# Side-chain swaps in a nanobody against a PaaI family thioesterase

Target, a PaaI family thioesterase from Bacillaceae: MEMILSDTNTNTFGVTQGGAIYSLADVAIGYRILDQLKEKQKVFTLEMKMNFIKKGKGAKLAAKTELFHWGRQTVVIQCQILDENVEIVAHSLGTFYIVDDERIDS

Starting nanobody, numbered sequentially along the chain: QVQLQESGGGLVQAGGSLRLSCAASGTSFSILRMGWYRQAPGKERELVASITIFGSTKYADSVKGRFTISRDNAKNTVYLQMNSLKPEDTAVYYCAVGIVRRGRGRVYYAYWGQGTQVTVSS

Here is the predicted structure of the unmutated complex.
Amino acid sequence: MEMILSDTNTNTFGVTQGGAIYSLADVAIGYRILDQLKEKQKVFTLEMKMNFIKKGKGAKLAAKTELFHWGRQTVVIQCQILDENVEIVAHSLGTFYIVDDERIDS
Amino acid sequence: QVQLQESGGGLVQAGGSLRLSCAASGTSFSILRMGWYRQAPGKERELVASITIFGSTKYADSVKGRFTISRDNAKNTVYLQMNSLKPEDTAVYYCAVGIVRRGRGRVYYAYWGQGTQVTVSS
């Protein structure tokens, strides 16, 4: 899955490039989780590591996510952040926990 | 918790237009994705359109060029402008909102609306 952040979108967070990278990875991973999440499920973050590799060039960042694992209780997702020259500027790996959030009454 | 208020469905003649709205309310969350799904009788629920917090959009091929999704971040509201409606667009349309809560850690979950009927007559 690919998600793009431009200069217009960075004003939503009011951030430097490092902050924009964090926000883009968080949103892209979250979006990937939400694409597969069943109704009445929650996903909790257990840990998320971000490796900043280099400064990105240009006005746009793209996130590419890869689902490594979606098990009964655990999720593992990788995210690469690319600049407009398609060079990797950051990498993230996240581990998450699935909980069925079904309540008894309505 | 998050509450969704859907509006804008109804009966319209082919070639007409409708605008769906879905407002999300509640506390202590960020909306990562808002969108619309639909389910016609005898068919599986399908994505119609979605929009991310960054404004990136996705559309089903069958609605491209006819439907436009937009969001108002200040109001936590998503809109679906449906133009040039066809009888094949007849379905129950569901608002879907994907959120994250920030606190000690991040929690992701999705809320679904009750659905609104859209009927396009010949």
């Amino acid at each position: 899955m690919e998600m793009i952040l431009s200069d217009t979108n960075t004003n939503t967070f009011g951030v430097t490039q490092g902050g924009a990278i964090y926000s883009l990875a968080d949103v892209a991973i979250g979006y990937r989780i939400l694409d597969q999440l069943k109704e009445k499920q929650k996903v909790f973050t257990l840990e998320m590591k971000m490796n900043f590799i280099k400064k990105g060039k240009g006005a746009k960042l793209a996130a590419k996510t890869e689902l490594f694992h979606w098990g009964r209780q655990t999720v593992v997702i990788q995210c690469q952040i690319l600049d407009e020259n398609v060079e990797i500027v950051a990498h993230s790996l996240g581990t998450f926990y699935i909980v069925d959030d079904e309540r008894i009454d309505s | 918790q998050v509450q969704l208020q859907e509006s804008g469905g109804g009966l319209v003649q082919a070639g007409g237009s409708l605008r769906l709205s879905c407002a999300a309310s509640g506390t202590s969350f960020s909306i990562l994705r808002m969108g619309w799904y639909r389910q016609a009788p005898g068919k599986e629920r399908e994505l119609v359109a979605s929009i991310t917090i960054f404004g990136s959009t996705k559309y089903a091929d069958s609605v491209k060029g006819r439907f436009t999704i937009s969001r108002d971040n200040a109001k936590n509201t998503v809109y679906l402008q449906m133009n040039s409606l066809k009888p094949e667009d007849t379905a129950v349309y569901y608002c879907a909102v994907g959120i994250v809560r920030r606190g000690r850690g991040r929690v992701y979950y999705a809320y679904w609306g009750q659905g609104t009927q859209v009927t396009v007559s010949s």

All structures and binding effects described here were computed, not measured.

## R106→S

The binder's R106, in CDR3, packed against the target's D26, formed a salt bridge with it, and hydrogen-bonded through its backbone to target T45.

Benchmarked against the starting design, the mutant ranked higher for predicted binding and became the current lead. Serine gave up the salt bridge but kept the backbone bonds. Binder R102 already paired with D26, so a second bulky cation may have been unnecessary.

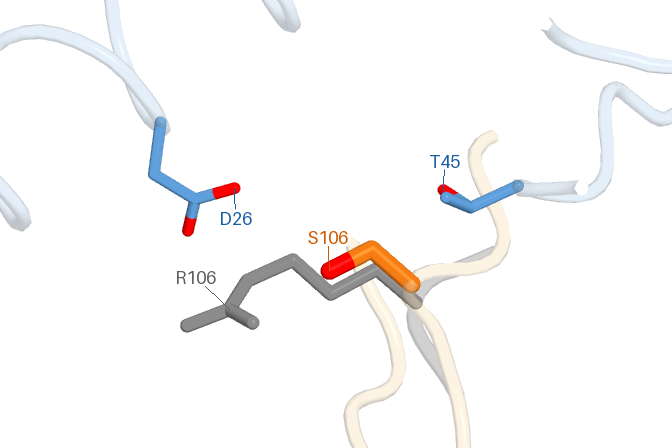
R106→S beside target D26 and T45, with the old side chain gray, the new one orange and target residues blue. Only one of the repeated predictions is pictured each time, with dashes for its possible hydrogen bonds; the discussion ignores those that don't recur across predictions.

## V100→L + Y109→F

In CDR3, V100 had no steady contact with the target, while Y109 rested against target K42.

The modelled interaction gained strength over the current lead, and both swaps were carried forward. L100 just reached target D26 and F109 stayed against K42, although binder F54 lost contact with target V27. Leucine's extra reach may have helped, but neither swap was tested alone.

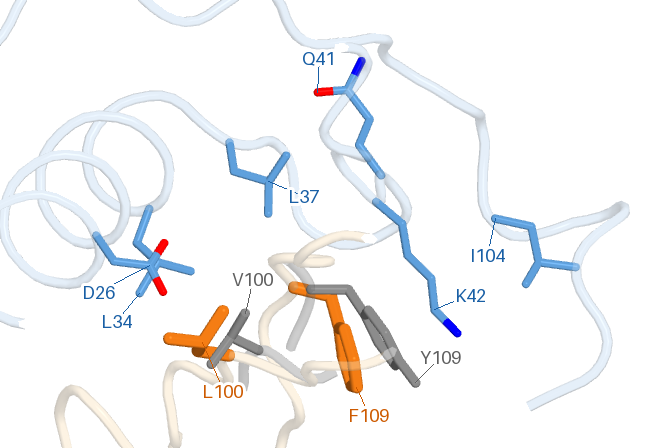
V100→L + Y109→F near target D26, L34, L37 and K42.

## I53→K + Y108→W

I53, in CDR2, made a backbone hydrogen bond to target Y31. Y108, in CDR3, hydrogen-bonded to target D26, packed against G30, I33, V43 and F96, and paired backbones with V43.

Under these swaps, predicted binding was far worse, and both were dropped. K53 kept its backbone bond, and binder K58 gained a salt bridge with target D35. W108 retained the packing and added target D26 and I29, but lost the hydrogen bond to D26. Extra bulk may have been a poor substitute for that bond, though the lysine could also have contributed.

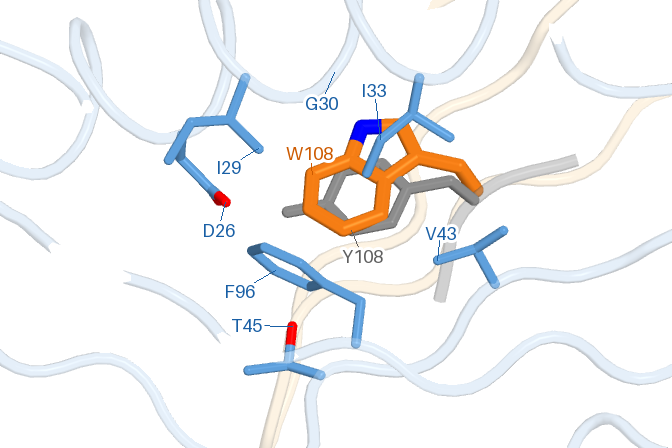
Y108→W among target D26, I29, G30, I33, V43 and F96.

## Y108→I + F109→Y

Binder Y108 bridged the target's D26-bearing helix and its strands, while F109 lay against target K42.

The pair rendered the modelled binder far less sticky than the current lead. Y109 still touched K42. I108 kept target G30 and I33 and reached L34, but lost the D26 bond and the packing on V43 and F96. Isoleucine was probably too short to span the site.

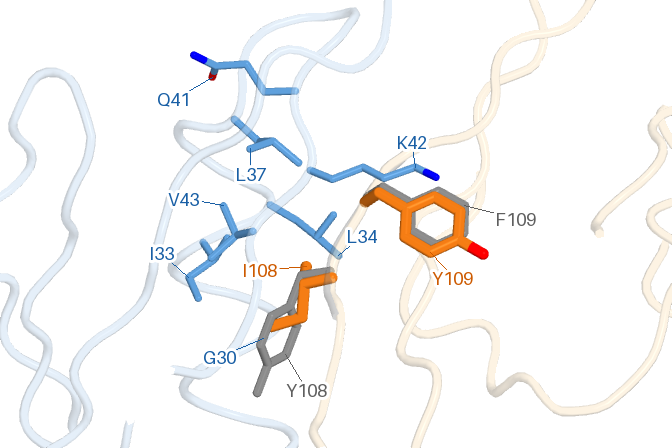
Y108→I + F109→Y near target G30, I33, L34, K42 and V43.

## S106→R + Y108→E

Binder S106 made backbone bonds to target T45, and Y108 lay in a largely nonpolar patch beside target D26.

The mutant's predicted binding underperformed the current lead by a wide margin, and no reliable bound arrangement emerged. Arginine had been accommodated at 106 in the starting design, so suspicion fell mainly on glutamate, which would bring a negative charge near both an aspartate and hydrophobic side chains.

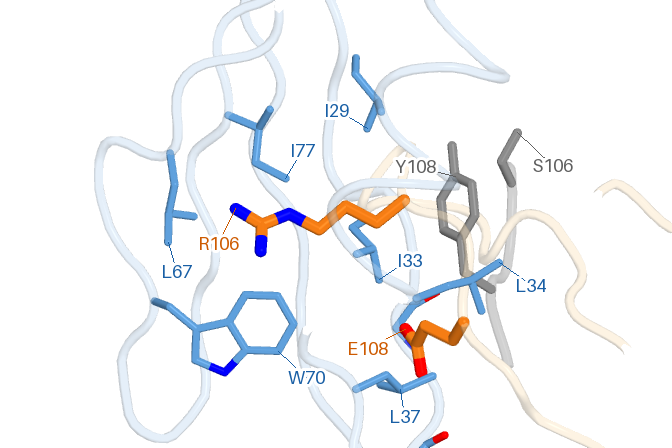
S106→R + Y108→E laid onto the earlier design's pose, with target I29, I33, L34 and V43.

## S106→F + Y108→F

These swaps replaced the binder's serine beside target T45 and removed the hydroxyl with which Y108 could bond to target D26.

Predicted affinity stood far below that of the current lead. The mutant could not be placed on the target with confidence, leaving no contacts to interpret. Crowding at 106, the missing hydroxyl, or both could have been responsible.

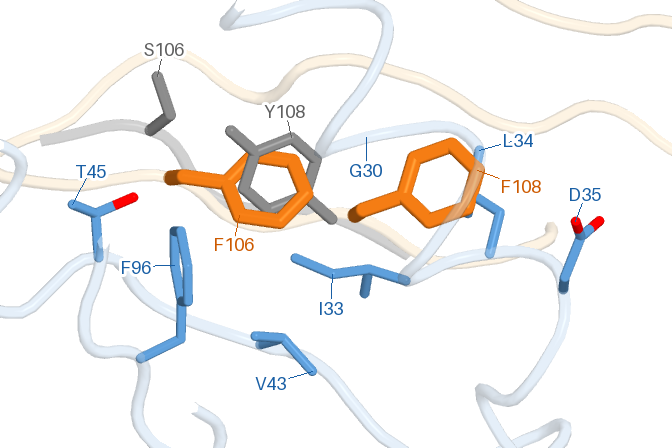
S106→F + Y108→F laid onto the earlier design's pose, with target G30, I33, V43, T45 and F96.

## R33→P + S106→E

R33, in CDR1, packed on target Y31 and L34, hydrogen-bonded to the L34 backbone and formed a salt bridge with D35. Binder S106 bonded to target T45.

Against the current lead, this mutant ranked far lower for predicted binding, and its placement was uncertain. Proline could not supply arginine's polar contacts, and glutamate might have been repelled by target D26, but their effects could not be separated.

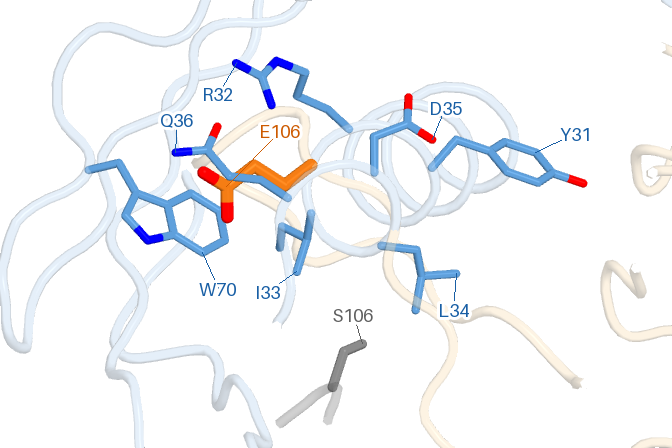
S106→E laid onto the earlier design's pose, with target Y31, R32, L34 and D35.

## Y108→T + F109→S

Two CDR3 rings gave way to small polar side chains: Y108, which touched target D26, G30, I33, V43 and F96, and F109, which touched K42.

The computed interaction lost much of its strength against the current lead. T108 kept the backbone bond to target V43 but packed only on I33 and L34. S109 still met K42, and binder I53 gained packing on target Y31. Backbone pairing apparently could not compensate for the missing side-chain contacts.

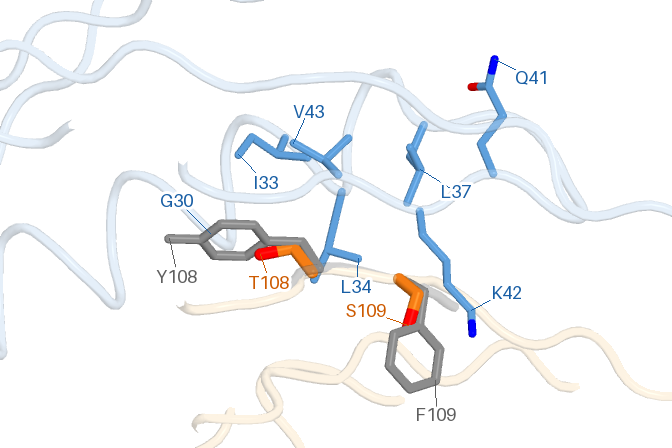
Y108→T + F109→S near target I33, L34, K42 and V43.

## R33→Y

Binder R33 lay across target Y31 and L34, with polar links to the L34 backbone and to D35.

With tyrosine there, predicted binding was far worse. The ring preserved the packing but neither polar link, and neighboring binder L32 lost its contacts with target Y31 and L34. New contacts from binder S50 to target Y31 and binder F54 to target V27 did not make up for this. The position seemed to need arginine's charge and reach.

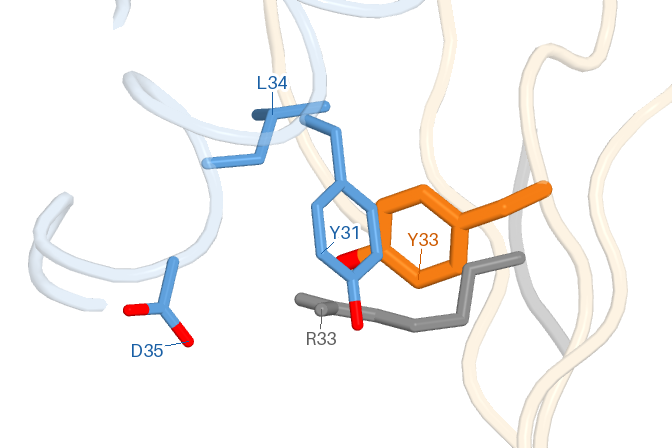
R33→Y beside target Y31, L34 and D35.

## G105→S

G105, in CDR3, only grazed target T45.

The swap left the modelled binder about as sticky as before and was not kept. Serine added a hydrogen bond to the T45 backbone, while binder Y108 lost its packing on target V43. The gain and loss may have canceled.

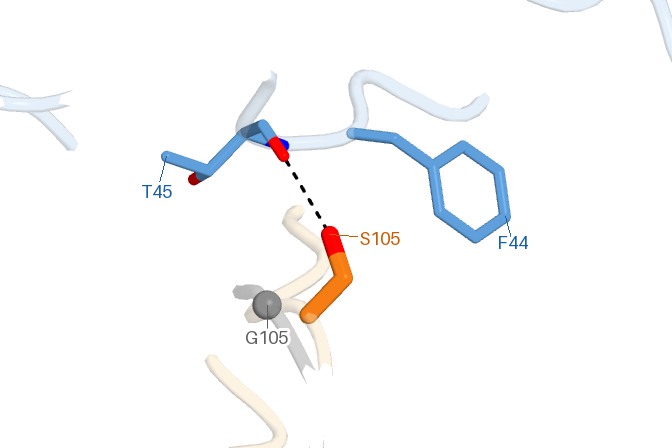
G105→S beside target F44 and T45.

## L32→I

L32, in CDR1, packed on target V27, G30, Y31 and L34 and made a backbone hydrogen bond to Y31.

The mutant's predicted binding roughly paralleled that of the current lead, which stayed in place. Isoleucine reproduced all those contacts, and binder F54 regained target V27. This helix face appeared to accept either hydrophobic isomer.

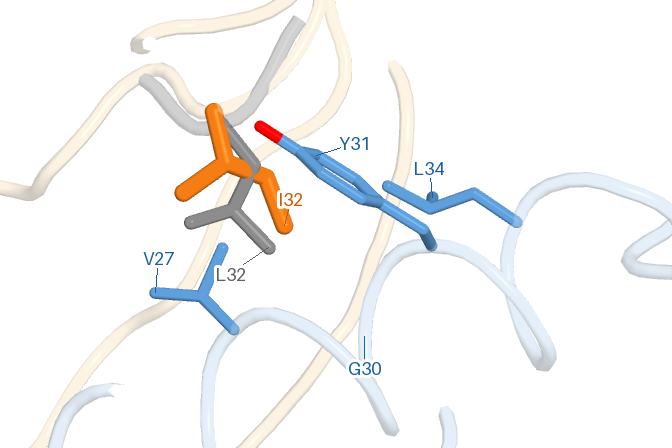
L32→I against target V27, G30, Y31 and L34.

## S106→G

Binder S106 held target T45 through backbone hydrogen bonds.

Predicted affinity fell below that of the current lead. Glycine kept those bonds, but binder Y108 lost its packing on target V43. Glycine may have loosened the loop, which would make serine a useful compromise between flexibility and bulk.

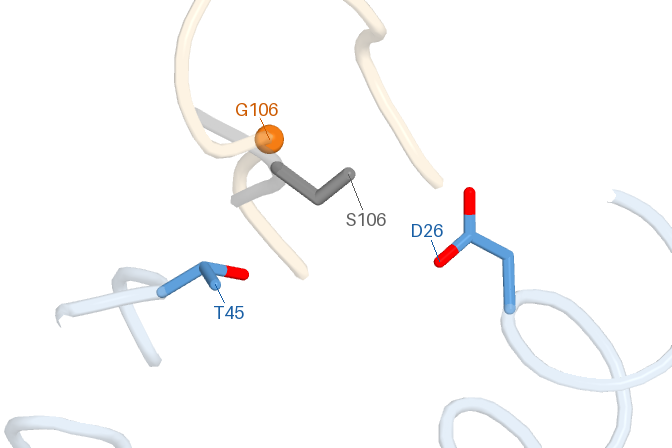
S106→G near target D26 and T45.

## F54→M

In the current lead, F54 of CDR2 packed on target M3.

Benchmarked against that design, the mutant ranked higher for predicted binding and replaced it. M54 only brushed target I4, so the contacts did not explain the gain. A flexible side chain may simply have fitted more easily than a rigid ring.

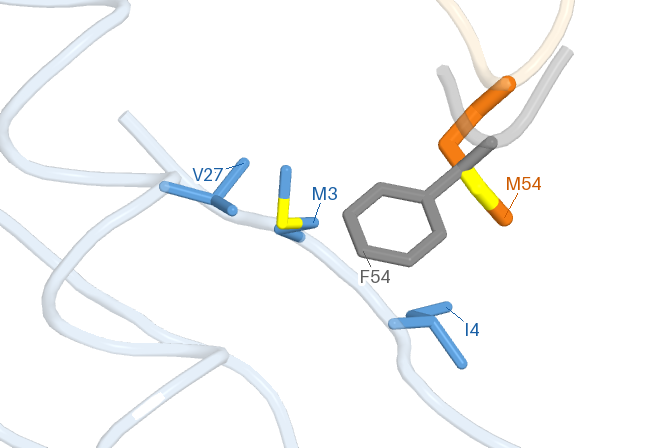
F54→M near target M3, I4 and V27.

## L32→I + T52→P

Binder L32 covered target V27, G30, Y31 and L34, while T52, in CDR2, packed on Y31.

The modelled interaction gained strength, and this mutant became the current lead. I32 let go of V27 but kept the rest, and P52 stayed on Y31. That target tyrosine also gained packing from binder R33 and a backbone hydrogen bond from binder M54. Since L32→I alone had been about neutral on an earlier lead, proline was the likelier contributor, perhaps by stiffening CDR2.

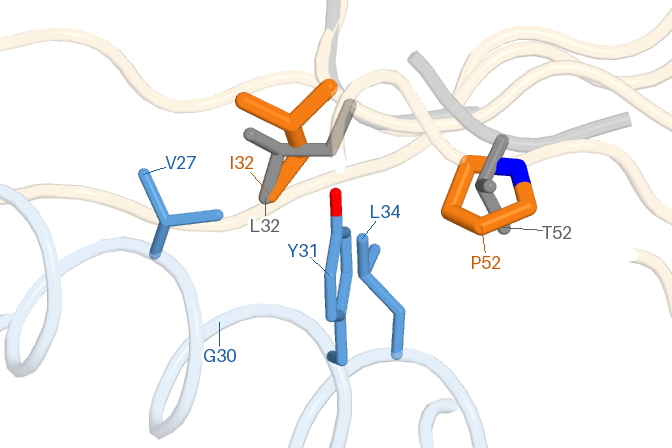
L32→I + T52→P beside target V27, G30, Y31 and L34.

## R102→G + S106→F

R102, in CDR3, formed a salt bridge with target D26. Binder S106 by now also hydrogen-bonded to D26, alongside its backbone bonds to T45.

Under this pair, predicted binding was far worse, with no dependable model of the complex. The swaps removed two polar partners of D26, a plausible cause, though the bulk of phenylalanine could also have mattered.

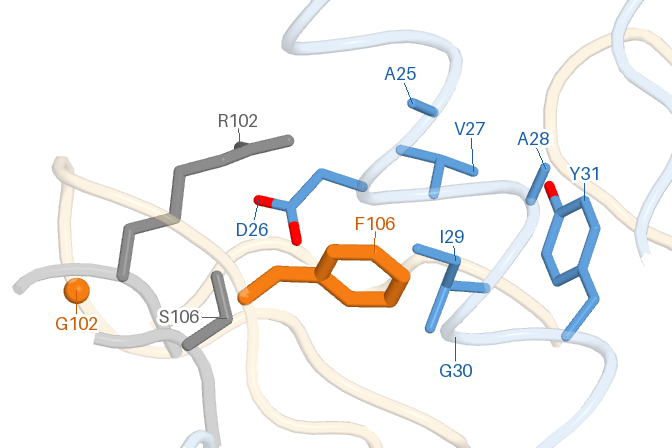
R102→G + S106→F laid onto the earlier design's pose, with target D26, V27, G30 and Y31.

## R33→N

Binder R33 still packed on target Y31 and L34, bonded to the L34 backbone and paired with D35.

Asparagine made the modelled binder less sticky and was not adopted. Only the packing on Y31 survived. As with tyrosine, the loss of a long, positive side chain able to reach D35 was the likely cause.

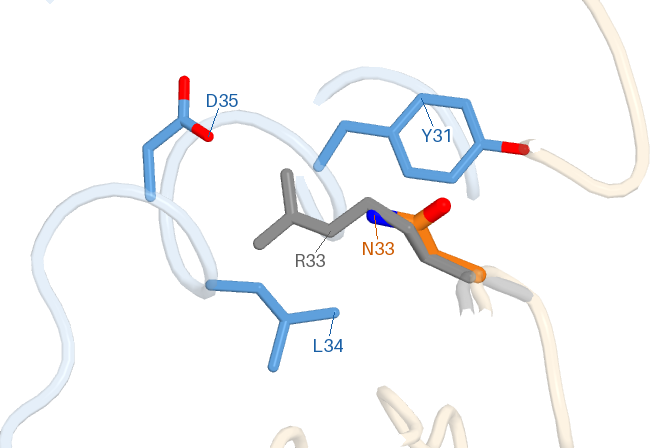
R33→N beside target Y31, L34 and D35.

## The resulting design and what the target favors

The best design carried L32→I + T52→P + F54→M + V100→L + R106→S + Y109→F. It ranked far above the start for predicted binding, with a confidently modelled interface.

Final nanobody: QVQLQESGGGLVQAGGSLRLSCAASGTSFSIIRMGWYRQAPGKERELVASIPIMGSTKYADSVKGRFTISRDNAKNTVYLQMNSLKPEDTAVYYCAVGILRRGRGSVYFAYWGQGTQVTVSS

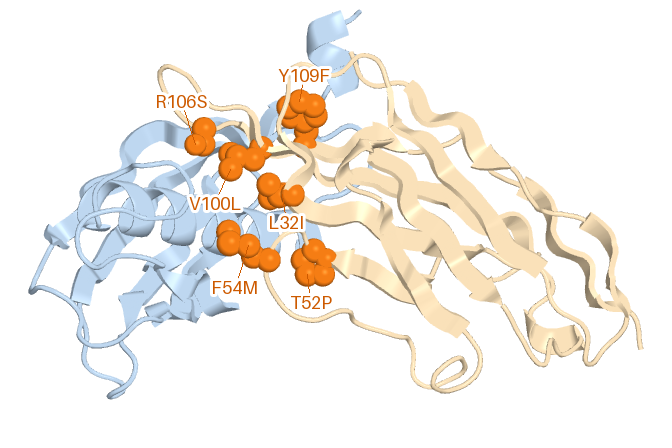
The whole final complex, with the target pale blue, the binder pale orange and side chains that differ from the start as orange spheres.

The predictions favor a binder that grips the target helix running through D26 to D35 and pairs its CDR3 backbone with target V43 and T45. Tyrosine at binder 108 appears central, placing a ring against target G30, I33, V43 and F96 and a hydroxyl by D26. Every mutant replacing it fared far worse, although each carried a second swap. Arginine is favored at binder 33 to reach target D35, and binder R102 and S106 give D26 further polar partners.

Around these anchors, the models favor nonpolar side chains on the binder: leucine or isoleucine at 32 and proline at 52 against target Y31, methionine at 54 by M3 and V27, leucine at 100 by D26 and V27, and phenylalanine at 109 on K42. Of these, only methionine improved predicted binding as a lone swap.

The predictions argue against removing the charge at binder 33, replacing Y108, or putting glycine or a large side chain at 106. They also caution that an added hydrogen bond or salt bridge may bring no benefit when existing contacts are lost.